Designing a minibinder against a YraN family protein

A phenylalanine on one of the target's strands was the landmark of this site, an aromatic ring with arginines nearby and a helix carrying leucine and alanine alongside. The target was a YraN family protein from Gammaproteobacteria, possibly a single domain of it, and the binder was an 81-residue miniprotein.

Target sequence: MRTWRQRRGRAAENRALAAARERGLTCLARNFQCRQGELDLVLDDGDEVVIVEVRYRNRTDYGDPAATVNAAKRRRIIAAARLFLLAHPALGDRGVRFDVVAVGPGERLEWIEAAFDADNW

Starting binder: MVNMTAEVERLEQTPEEYELYIVVEDEDGESISLIVDVPKATGGGPLDLMAPATARAVRRAIRRMEREGLESATIPFRAPR

Computed backbone of the complex, before any changes:
Amino acid sequence: MRTWRQRRGRAAENRALAAARERGLTCLARNFQCRQGELDLVLDDGDEVVIVEVRYRNRTDYGDPAATVNAAKRRRIIAAARLFLLAHPALGDRGVRFDVVAVGPGERLEWIEAAFDADNW
Amino acid sequence: MVNMTAEVERLEQTPEEYELYIVVEDEDGESISLIVDVPKATGGGPLDLMAPATARAVRRAIRRMEREGLESATIPFRAPR
Repeated sequence: MRTWRQRRGRAAENRALAAARERGLTCLARNFQCRQGELDLVLDDGDEVVIVEVRYRNRTDYGDPAATVNAAKRRRIIAAARLFLLAHPALGDRGVRFDVVAVGPGERLEWIEAAFDADNW
Repeated sequence: MVNMTAEVERLEQTPEEYELYIVVEDEDGESISLIVDVPKATGGGPLDLMAPATARAVRRAIRRMEREGLESATIPFRAPR
């Protein structure tokens, strides 16, 4: 059995994945988990590997969704992304981009491309 | 060379895709897990993009799991360090 928070997170991921496919992105993997961190969605746009952090935004969130991914979370995402690419050398010559998708009530969805950079990649 | 084991820990599906829950464990006991969606139609799927060396073996394992009613399957492979 899953908690209510886990069920809401899965629904938000499903909506983000649907939006990605409408944008013509291919989903390589979901819920990549390793000791260093985790990645919600790992996508391919034909040129870059696009790592997407999925956030649920309630009606009272007025801030920039990208600003809510703090430095500690960014470091974990970047570490997990490095391991993912190392484990999949067929992708090794692609660039990497980090996006944030904020999913709200109803059909509200905001996609923020290149929400943060991996310094010293 | 590193010997790794990969297991399809669970197989779910939609009408269009298989949903593979995969665990990969190295010789040191470190593991990763991920979900890969494999289209039921042939050609060009995400598995071919990120893991082309194992794509055929994975698809063969899926067919066997369905035919035999297996809950999981191991896919042995070797990866460089």

Every structure and outcome here was computed, with binding judged from predicted complexes and never measured. Each design made one substitution in the baseline, the best binder up to that point. At the start, the binder's third strand paired with the target through backbone hydrogen bonds, and a binder loop lay near the target's L28.

Design 1. We began with L49V, in that loop, where the leucine had rested against the target's L28. In summary, predicted binding moved in neither direction, and the baseline stood. The valine touched the target's A90 and L91 instead, while binder M50 lost L28. One set of hydrophobic contacts seemed to have been traded for another of similar worth.

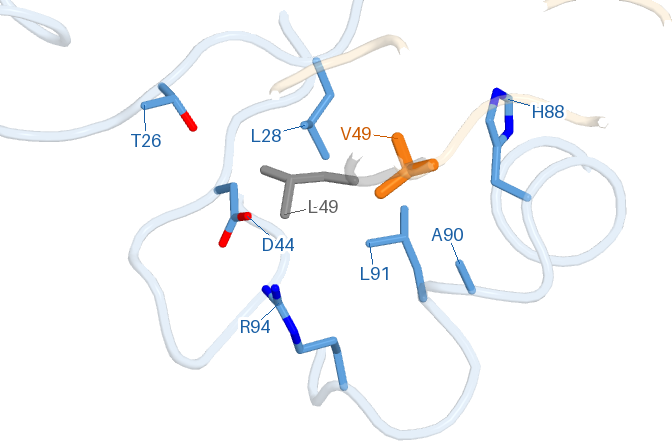
L49V near the target's L28, A90 and L91, with the old side chain in gray, the new one in orange and target residues in blue. Dashes in these pictures mark polar contacts in a single prediction; the text follows the consensus of the predictions, so the two can differ.

Design 2. Next door, M50V replaced a methionine that had reached the target's L28, H88 and L91. After this substitution, predicted affinity was far lower. The valine kept L28 and L91 but missed H88, and binder L49 lost L28. New contacts from binder P80 to the target's L86 and A87 did not compensate. A short, branched side chain probably could not span the patch.

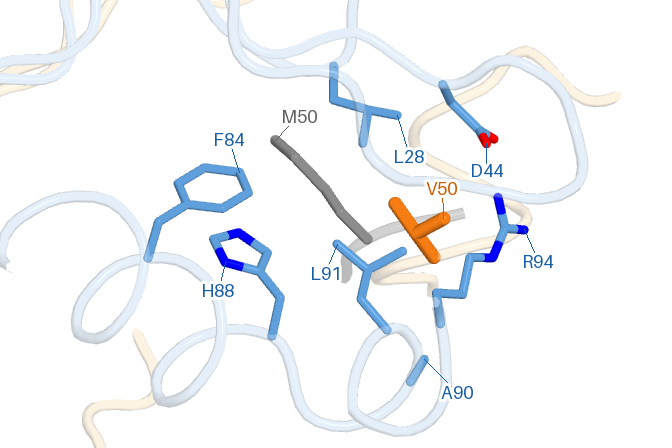
M50V among the target's L28, F84, H88 and L91.

Design 3. M50F put an aromatic ring in place of the same methionine, again between the target's L28, H88 and L91. Following this change, the modelled complex was much less stable. The phenylalanine only grazed H88. Being large and hydrophobic was apparently not enough, and a rigid ring may have been unable to settle where a flexible chain could.

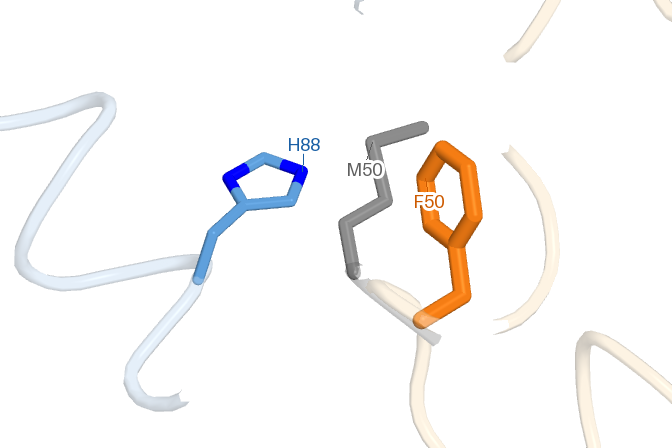
M50F near the target's H88, with the old binder laid onto the new pose.

Design 4. E19D shortened a glutamate on the binder's second strand that had only brushed the target's R30. The computed verdict was reduced binding, so the glutamate stayed. The aspartate brushed R30 too, leaving the loss unexplained by the contacts. Perhaps the shorter side chain held its charge less favorably, or suited the strand less well.

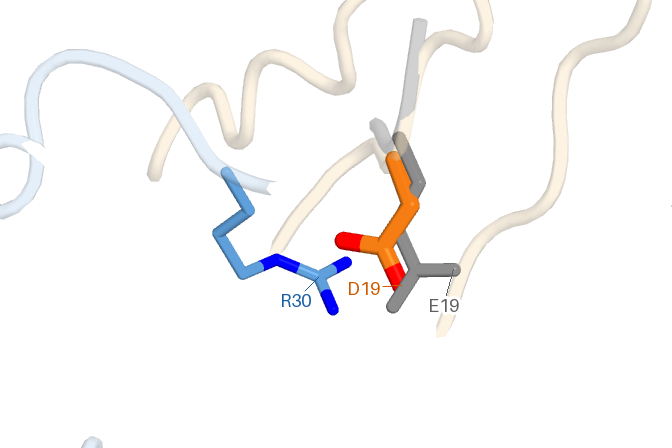
E19D beside the target's R30.

Design 5. E17F removed a loop glutamate that had formed a salt bridge with the target's R21. On this prediction, binding would be about the same, and the baseline was kept. The ring lay against R21, as aromatic groups often do with arginine, and binder M50 lost the target's L28. Either the new packing made up for the salt bridge, or that bridge had been worth little.

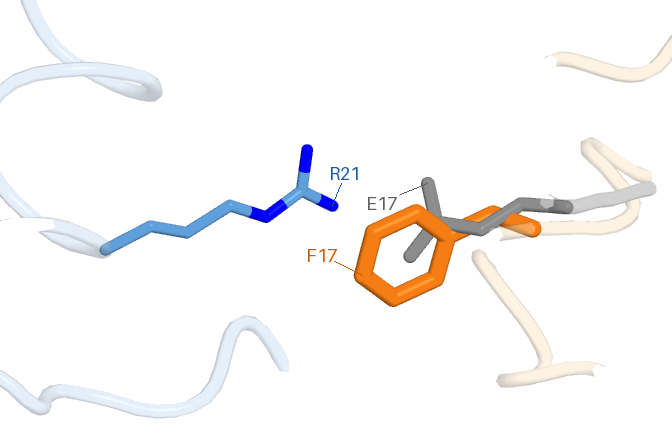
E17F beside the target's R21.

Design 6. D37Y changed an aspartate on the binder's third strand that had made salt bridges to the target's R21 and R30. The model suggested that this left affinity far lower than before. It could not place the binder with confidence, so there were no new contacts to trust. Losing a negative charge between arginines, and adding bulk there, was a plausible cause.

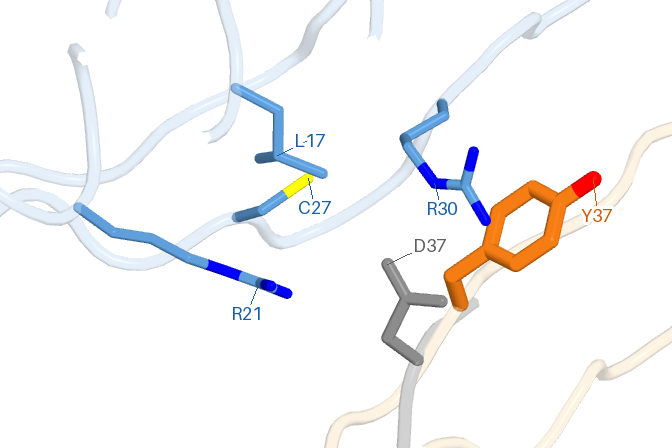
D37Y near the target's R21 and R30, with the variant laid onto the earlier design's pose.

Design 7. I32L altered a third-strand residue that had packed against the target's F32 and C34. In short, predicted binding went up, and this became the baseline. The leucine kept the same partners, but binder M50 gained the target's F84, and binder R2 no longer sat close to the like-charged R10 of the target. The benefit may have come from these small adjustments elsewhere, more than from the leucine's own packing.

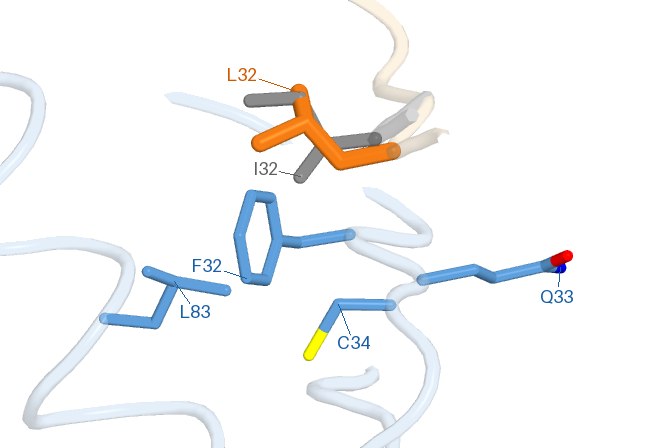
I32L against the target's F32, Q33, C34 and L83.

Design 8. P46I replaced a loop proline that had leaned on the target's L28. Afterwards, the expected affinity was much lower. The isoleucine still touched L28, and binder L32 and L49 gained the target's L83 and L91, respectively. However, binder M50 lost the target's F84, and binder P52 lost A90. Proline restricts the backbone, and it had probably been holding the loop in a useful shape.

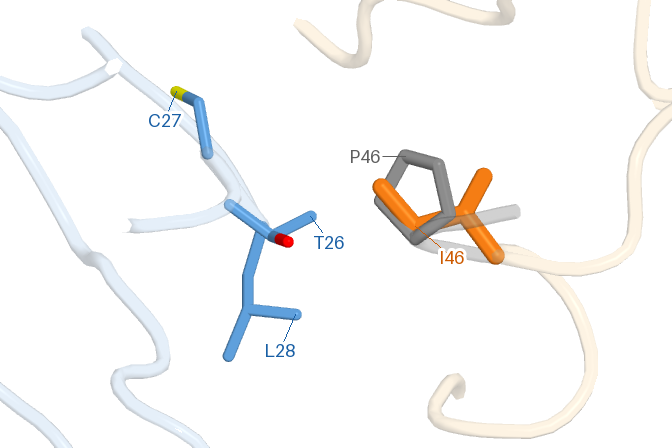
P46I beside the target's T26, C27 and L28.

Design 9. M50L returned to the methionine, which by now touched the target's L28, F84, H88 and L91. With this substitution, the predicted complex was far less stable. The leucine retained only H88. Despite some gains elsewhere, binder P46 and P52 lost their packing, and binder D37 lost its bridge to the target's R21. Valine, phenylalanine and leucine had all fared badly, suggesting that this pose depended on methionine's long, unbranched chain.

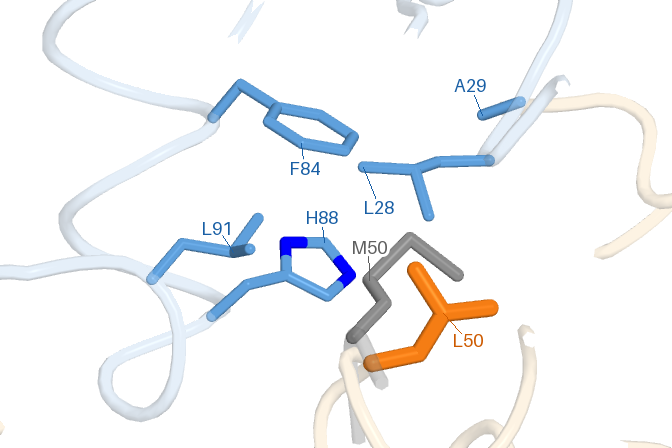
M50L among the target's L28, F84, H88 and L91.

Design 10. L34W enlarged a third-strand leucine that had sat against the target's A29 and F32. The model's verdict was weaker binding, and the leucine stayed. The tryptophan kept both partners and added the target's H88, but the pose shifted. Binder L32 and L49 picked up contacts, while P46 lost the target's L28 and M50 lost both L28 and F84. The bulky ring may have pushed the binder into a poorer fit.

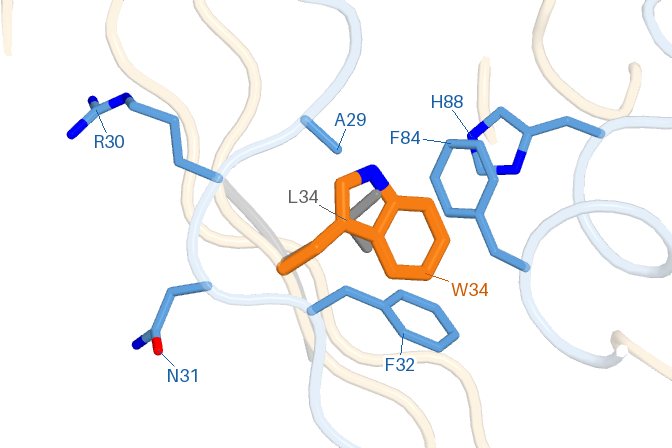
L34W near the target's A29, F32, F84 and H88.

Design 11. E17P revisited the loop glutamate that was paired with the target's R21. By this prediction, binding would be stronger, and the design became the baseline, carrying I32L with it. The proline made no lasting contact with the target, but the pose moved. Binder V36 gained the target's A29, and binder L49 gained H88 and L91, while P46 and M50 eased off L28 and M50 left F84. As with E17F, the salt bridge appeared dispensable. Proline may have helped indirectly, by stiffening its loop.

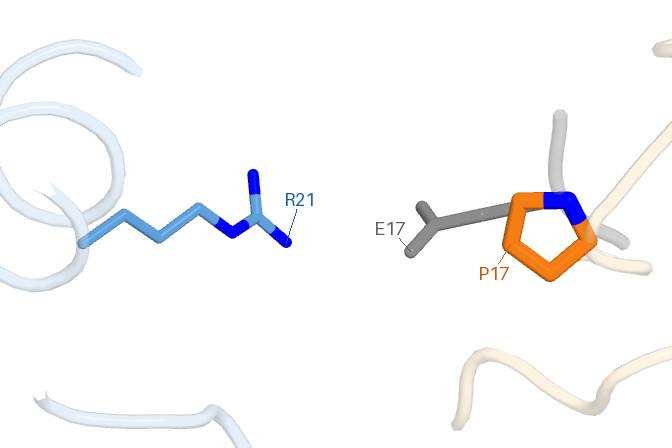
E17P near the target's R21.

Design 12. L32I restored the original isoleucine where the leucine now touched only the target's F32. The model suggested that affinity stayed about where it was, so leucine was retained. The isoleucine packed on F32 as well. Leucine's earlier advantage seemed to have depended on the surrounding pose, which had since changed.

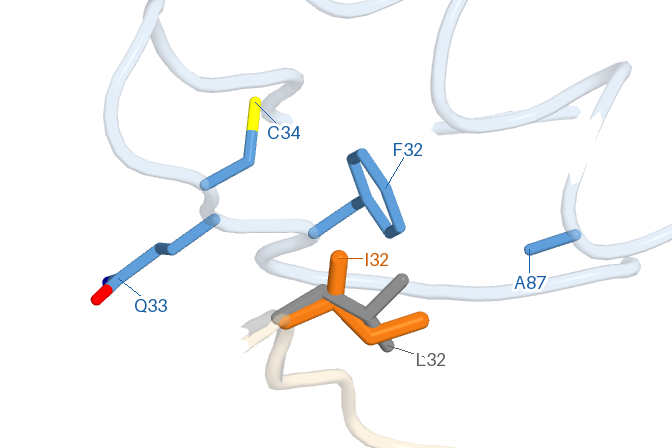
L32I beside the target's F32, Q33 and C34.

Design 13. P46I was tried again on this baseline, where the proline scarcely reached the target's L28. In sum, predicted binding went sharply down. The isoleucine did pack against L28, but binder V36 lost the target's A29, and binder A51 lost P89. More contact at the substituted position had come with losses elsewhere, which again pointed to a role for proline in shaping the loop.

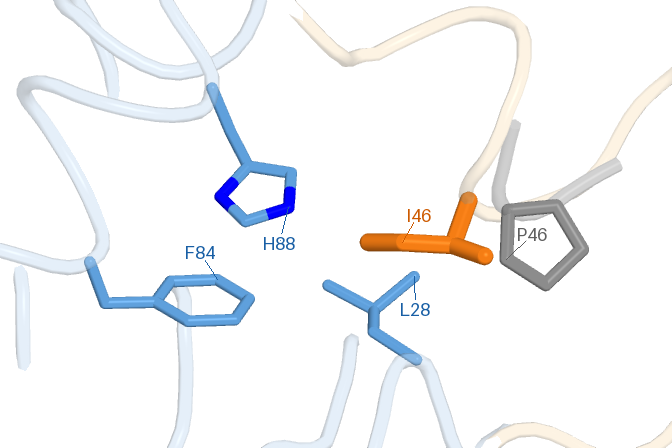
P46I near the target's L28, F84 and H88.

Design 14. S33P changed a third-strand serine whose backbone had been hydrogen-bonded to that of the target's Q33. After this substitution, computed affinity was far lower, and no reliable pose emerged. Proline has no backbone NH and fits poorly in paired strands, so it may have disrupted the pairing, though losing the serine side chain could also have mattered.

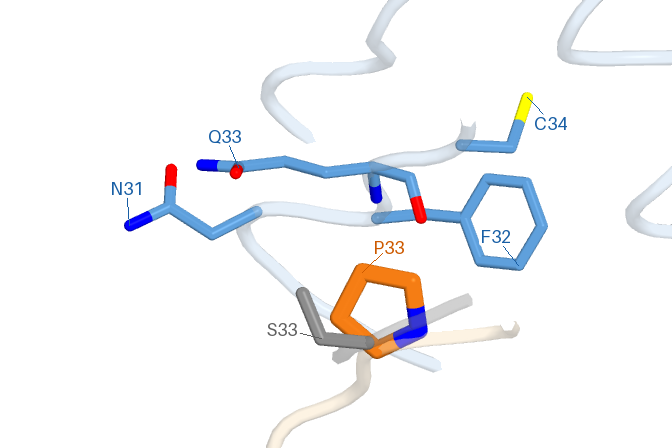
S33P opposite the target's N31, F32, Q33 and C34, with the variant laid onto the earlier design's pose.

Design 15. S33M put a long, nonpolar side chain at that same position opposite the target's Q33. Following the change, the complex was predicted to be much less stable, and the binder's placement was again uncertain. Methionine can make ordinary backbone hydrogen bonds, so a missing NH was not the explanation here. Its size, or the absence of serine's hydroxyl, might have been.

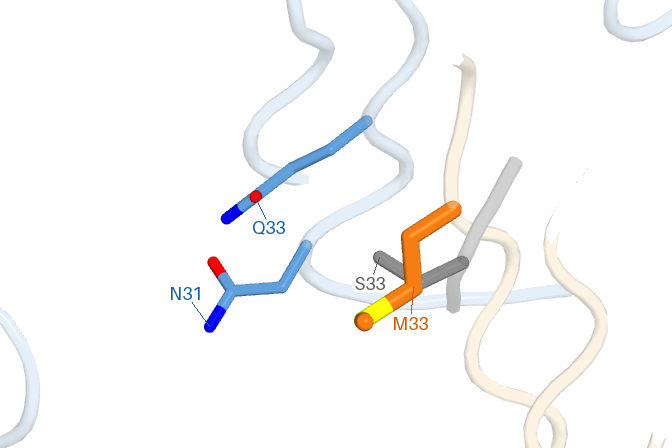
S33M near the target's N31 and Q33, with the variant laid onto the earlier design's pose.

Design 16. L32A cut back the leucine resting on the target's F32 to a methyl group. The predicted verdict was essentially unchanged binding, and the baseline stayed. Even alanine still touched F32. With leucine, isoleucine and alanine faring alike, this pose seemed to ask for little more than a modest nonpolar contact here.

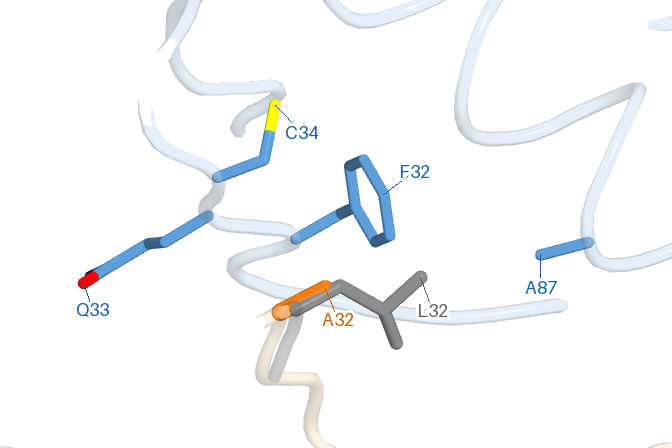
L32A beside the target's F32, Q33 and C34.

Design 17. L34M replaced the other leucine that lay against the target's F32. On this prediction, binding would be hardly different, so the substitution was not kept. The methionine touched the target's A29, F32 and H88, while binder V36 lost A29. Tryptophan had reached the same residues on an earlier baseline and done worse, suggesting that a flexible chain was easier to accommodate than a large ring.

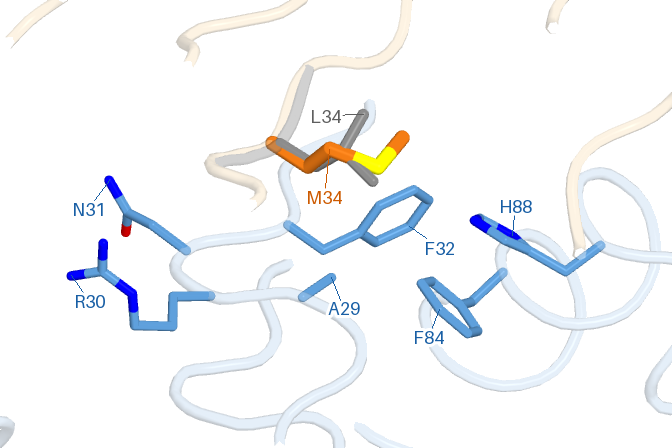
L34M near the target's A29, F32 and H88.

Design 18. S33A removed just the hydroxyl from the serine paired with the target's Q33. The model suggested that this left affinity far below the baseline's, with no dependable pose. Alanine is small and keeps its backbone NH, so neither bulk nor proline's chemistry could explain all the results at this position. The hydroxyl itself probably mattered, although the serine's backbone contact did not reveal how.

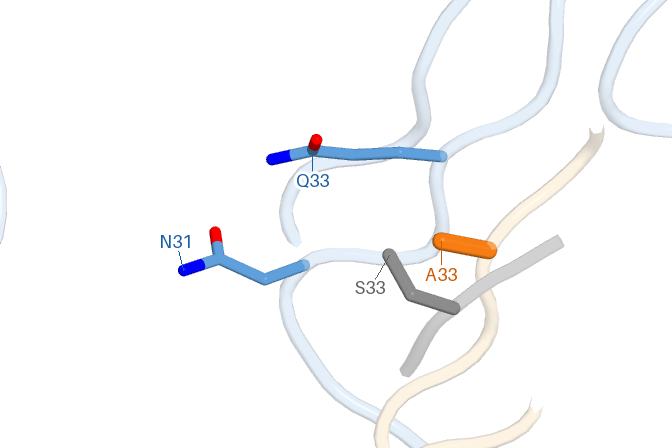
S33A near the target's N31 and Q33, with the variant laid onto the earlier design's pose.

Design 19. E19R reversed the charge of the second-strand glutamate, which in this baseline formed salt bridges with the target's R10 and R30. In summary, predicted binding fell steeply, and the model found no convincing placement. An arginine facing those arginines would probably be repelled. Together with E19D, this suggested that both the charge and the length of glutamate counted.

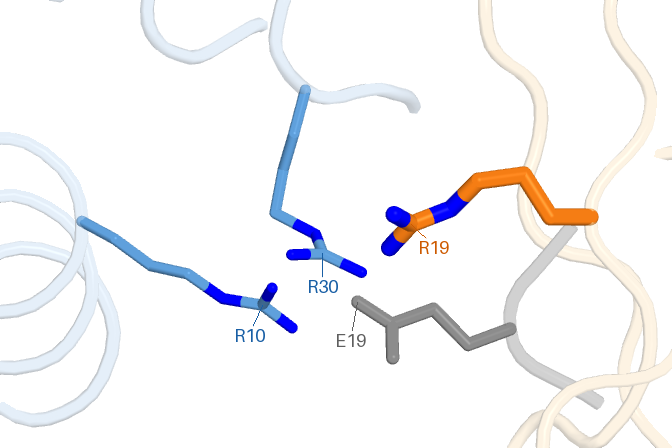
E19R near the target's R10 and R30, with the variant laid onto the earlier design's pose.

The best binder overall was design 11, which carried I32L and E17P. It was predicted to bind far better than the starting design, and its modelled interface was a confident one.

Final binder: MVNMTAEVERLEQTPEPYELYIVVEDEDGESLSLIVDVPKATGGGPLDLMAPATARAVRRAIRRMEREGLESATIPFRAPR

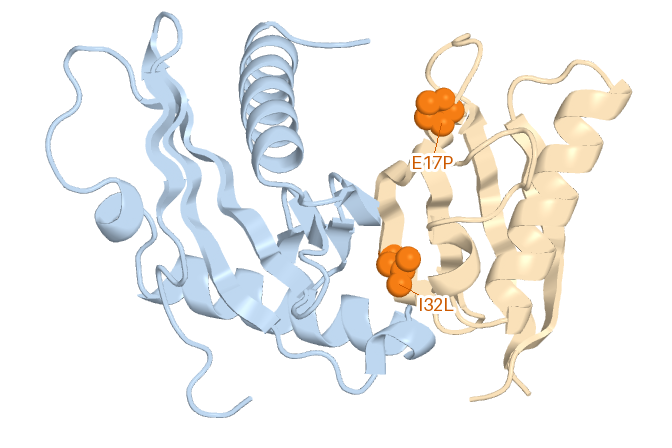
The whole final complex, with the target in pale blue, the binder in pale orange and the side chains changed by I32L and E17P as orange spheres.

So what did this target want? First, the predictions favored intact strand pairing, with the backbones of binder S33 and I35 bonded to the target's Q33 and R30. Position 33 called for serine, since proline, methionine and alanine all did badly. Beside it, binder positions 32 and 34 covered the target's F32. Position 32 accepted small or medium aliphatic residues in the final pose, while 34 took leucine or methionine and fared worse with tryptophan.

Second, they favored acidic side chains facing the target's arginines: glutamate at binder position 19 for R10 and R30, and aspartate at 37 for R30. Binder E12 and E30 also paired with the target's R10 and R35, though neither was varied. The bridge from binder position 17 to the target's R21 was expendable, and proline did better there.

Third, they favored a well-shaped hydrophobic loop. Binder L49 covered the target's L28, H88, A90 and L91, and binder A51 made a backbone hydrogen bond to A87 and packed on P89. Proline was preferred at 46 even when it hardly touched the target. Methionine was preferred at 50, although that was tested only before the pose shifted and it lost its close contacts. The changes to avoid, on these predictions, were replacing binder S33, P46 or M50, shortening or reversing the charge at 19, and putting a large ring at 34 or 37.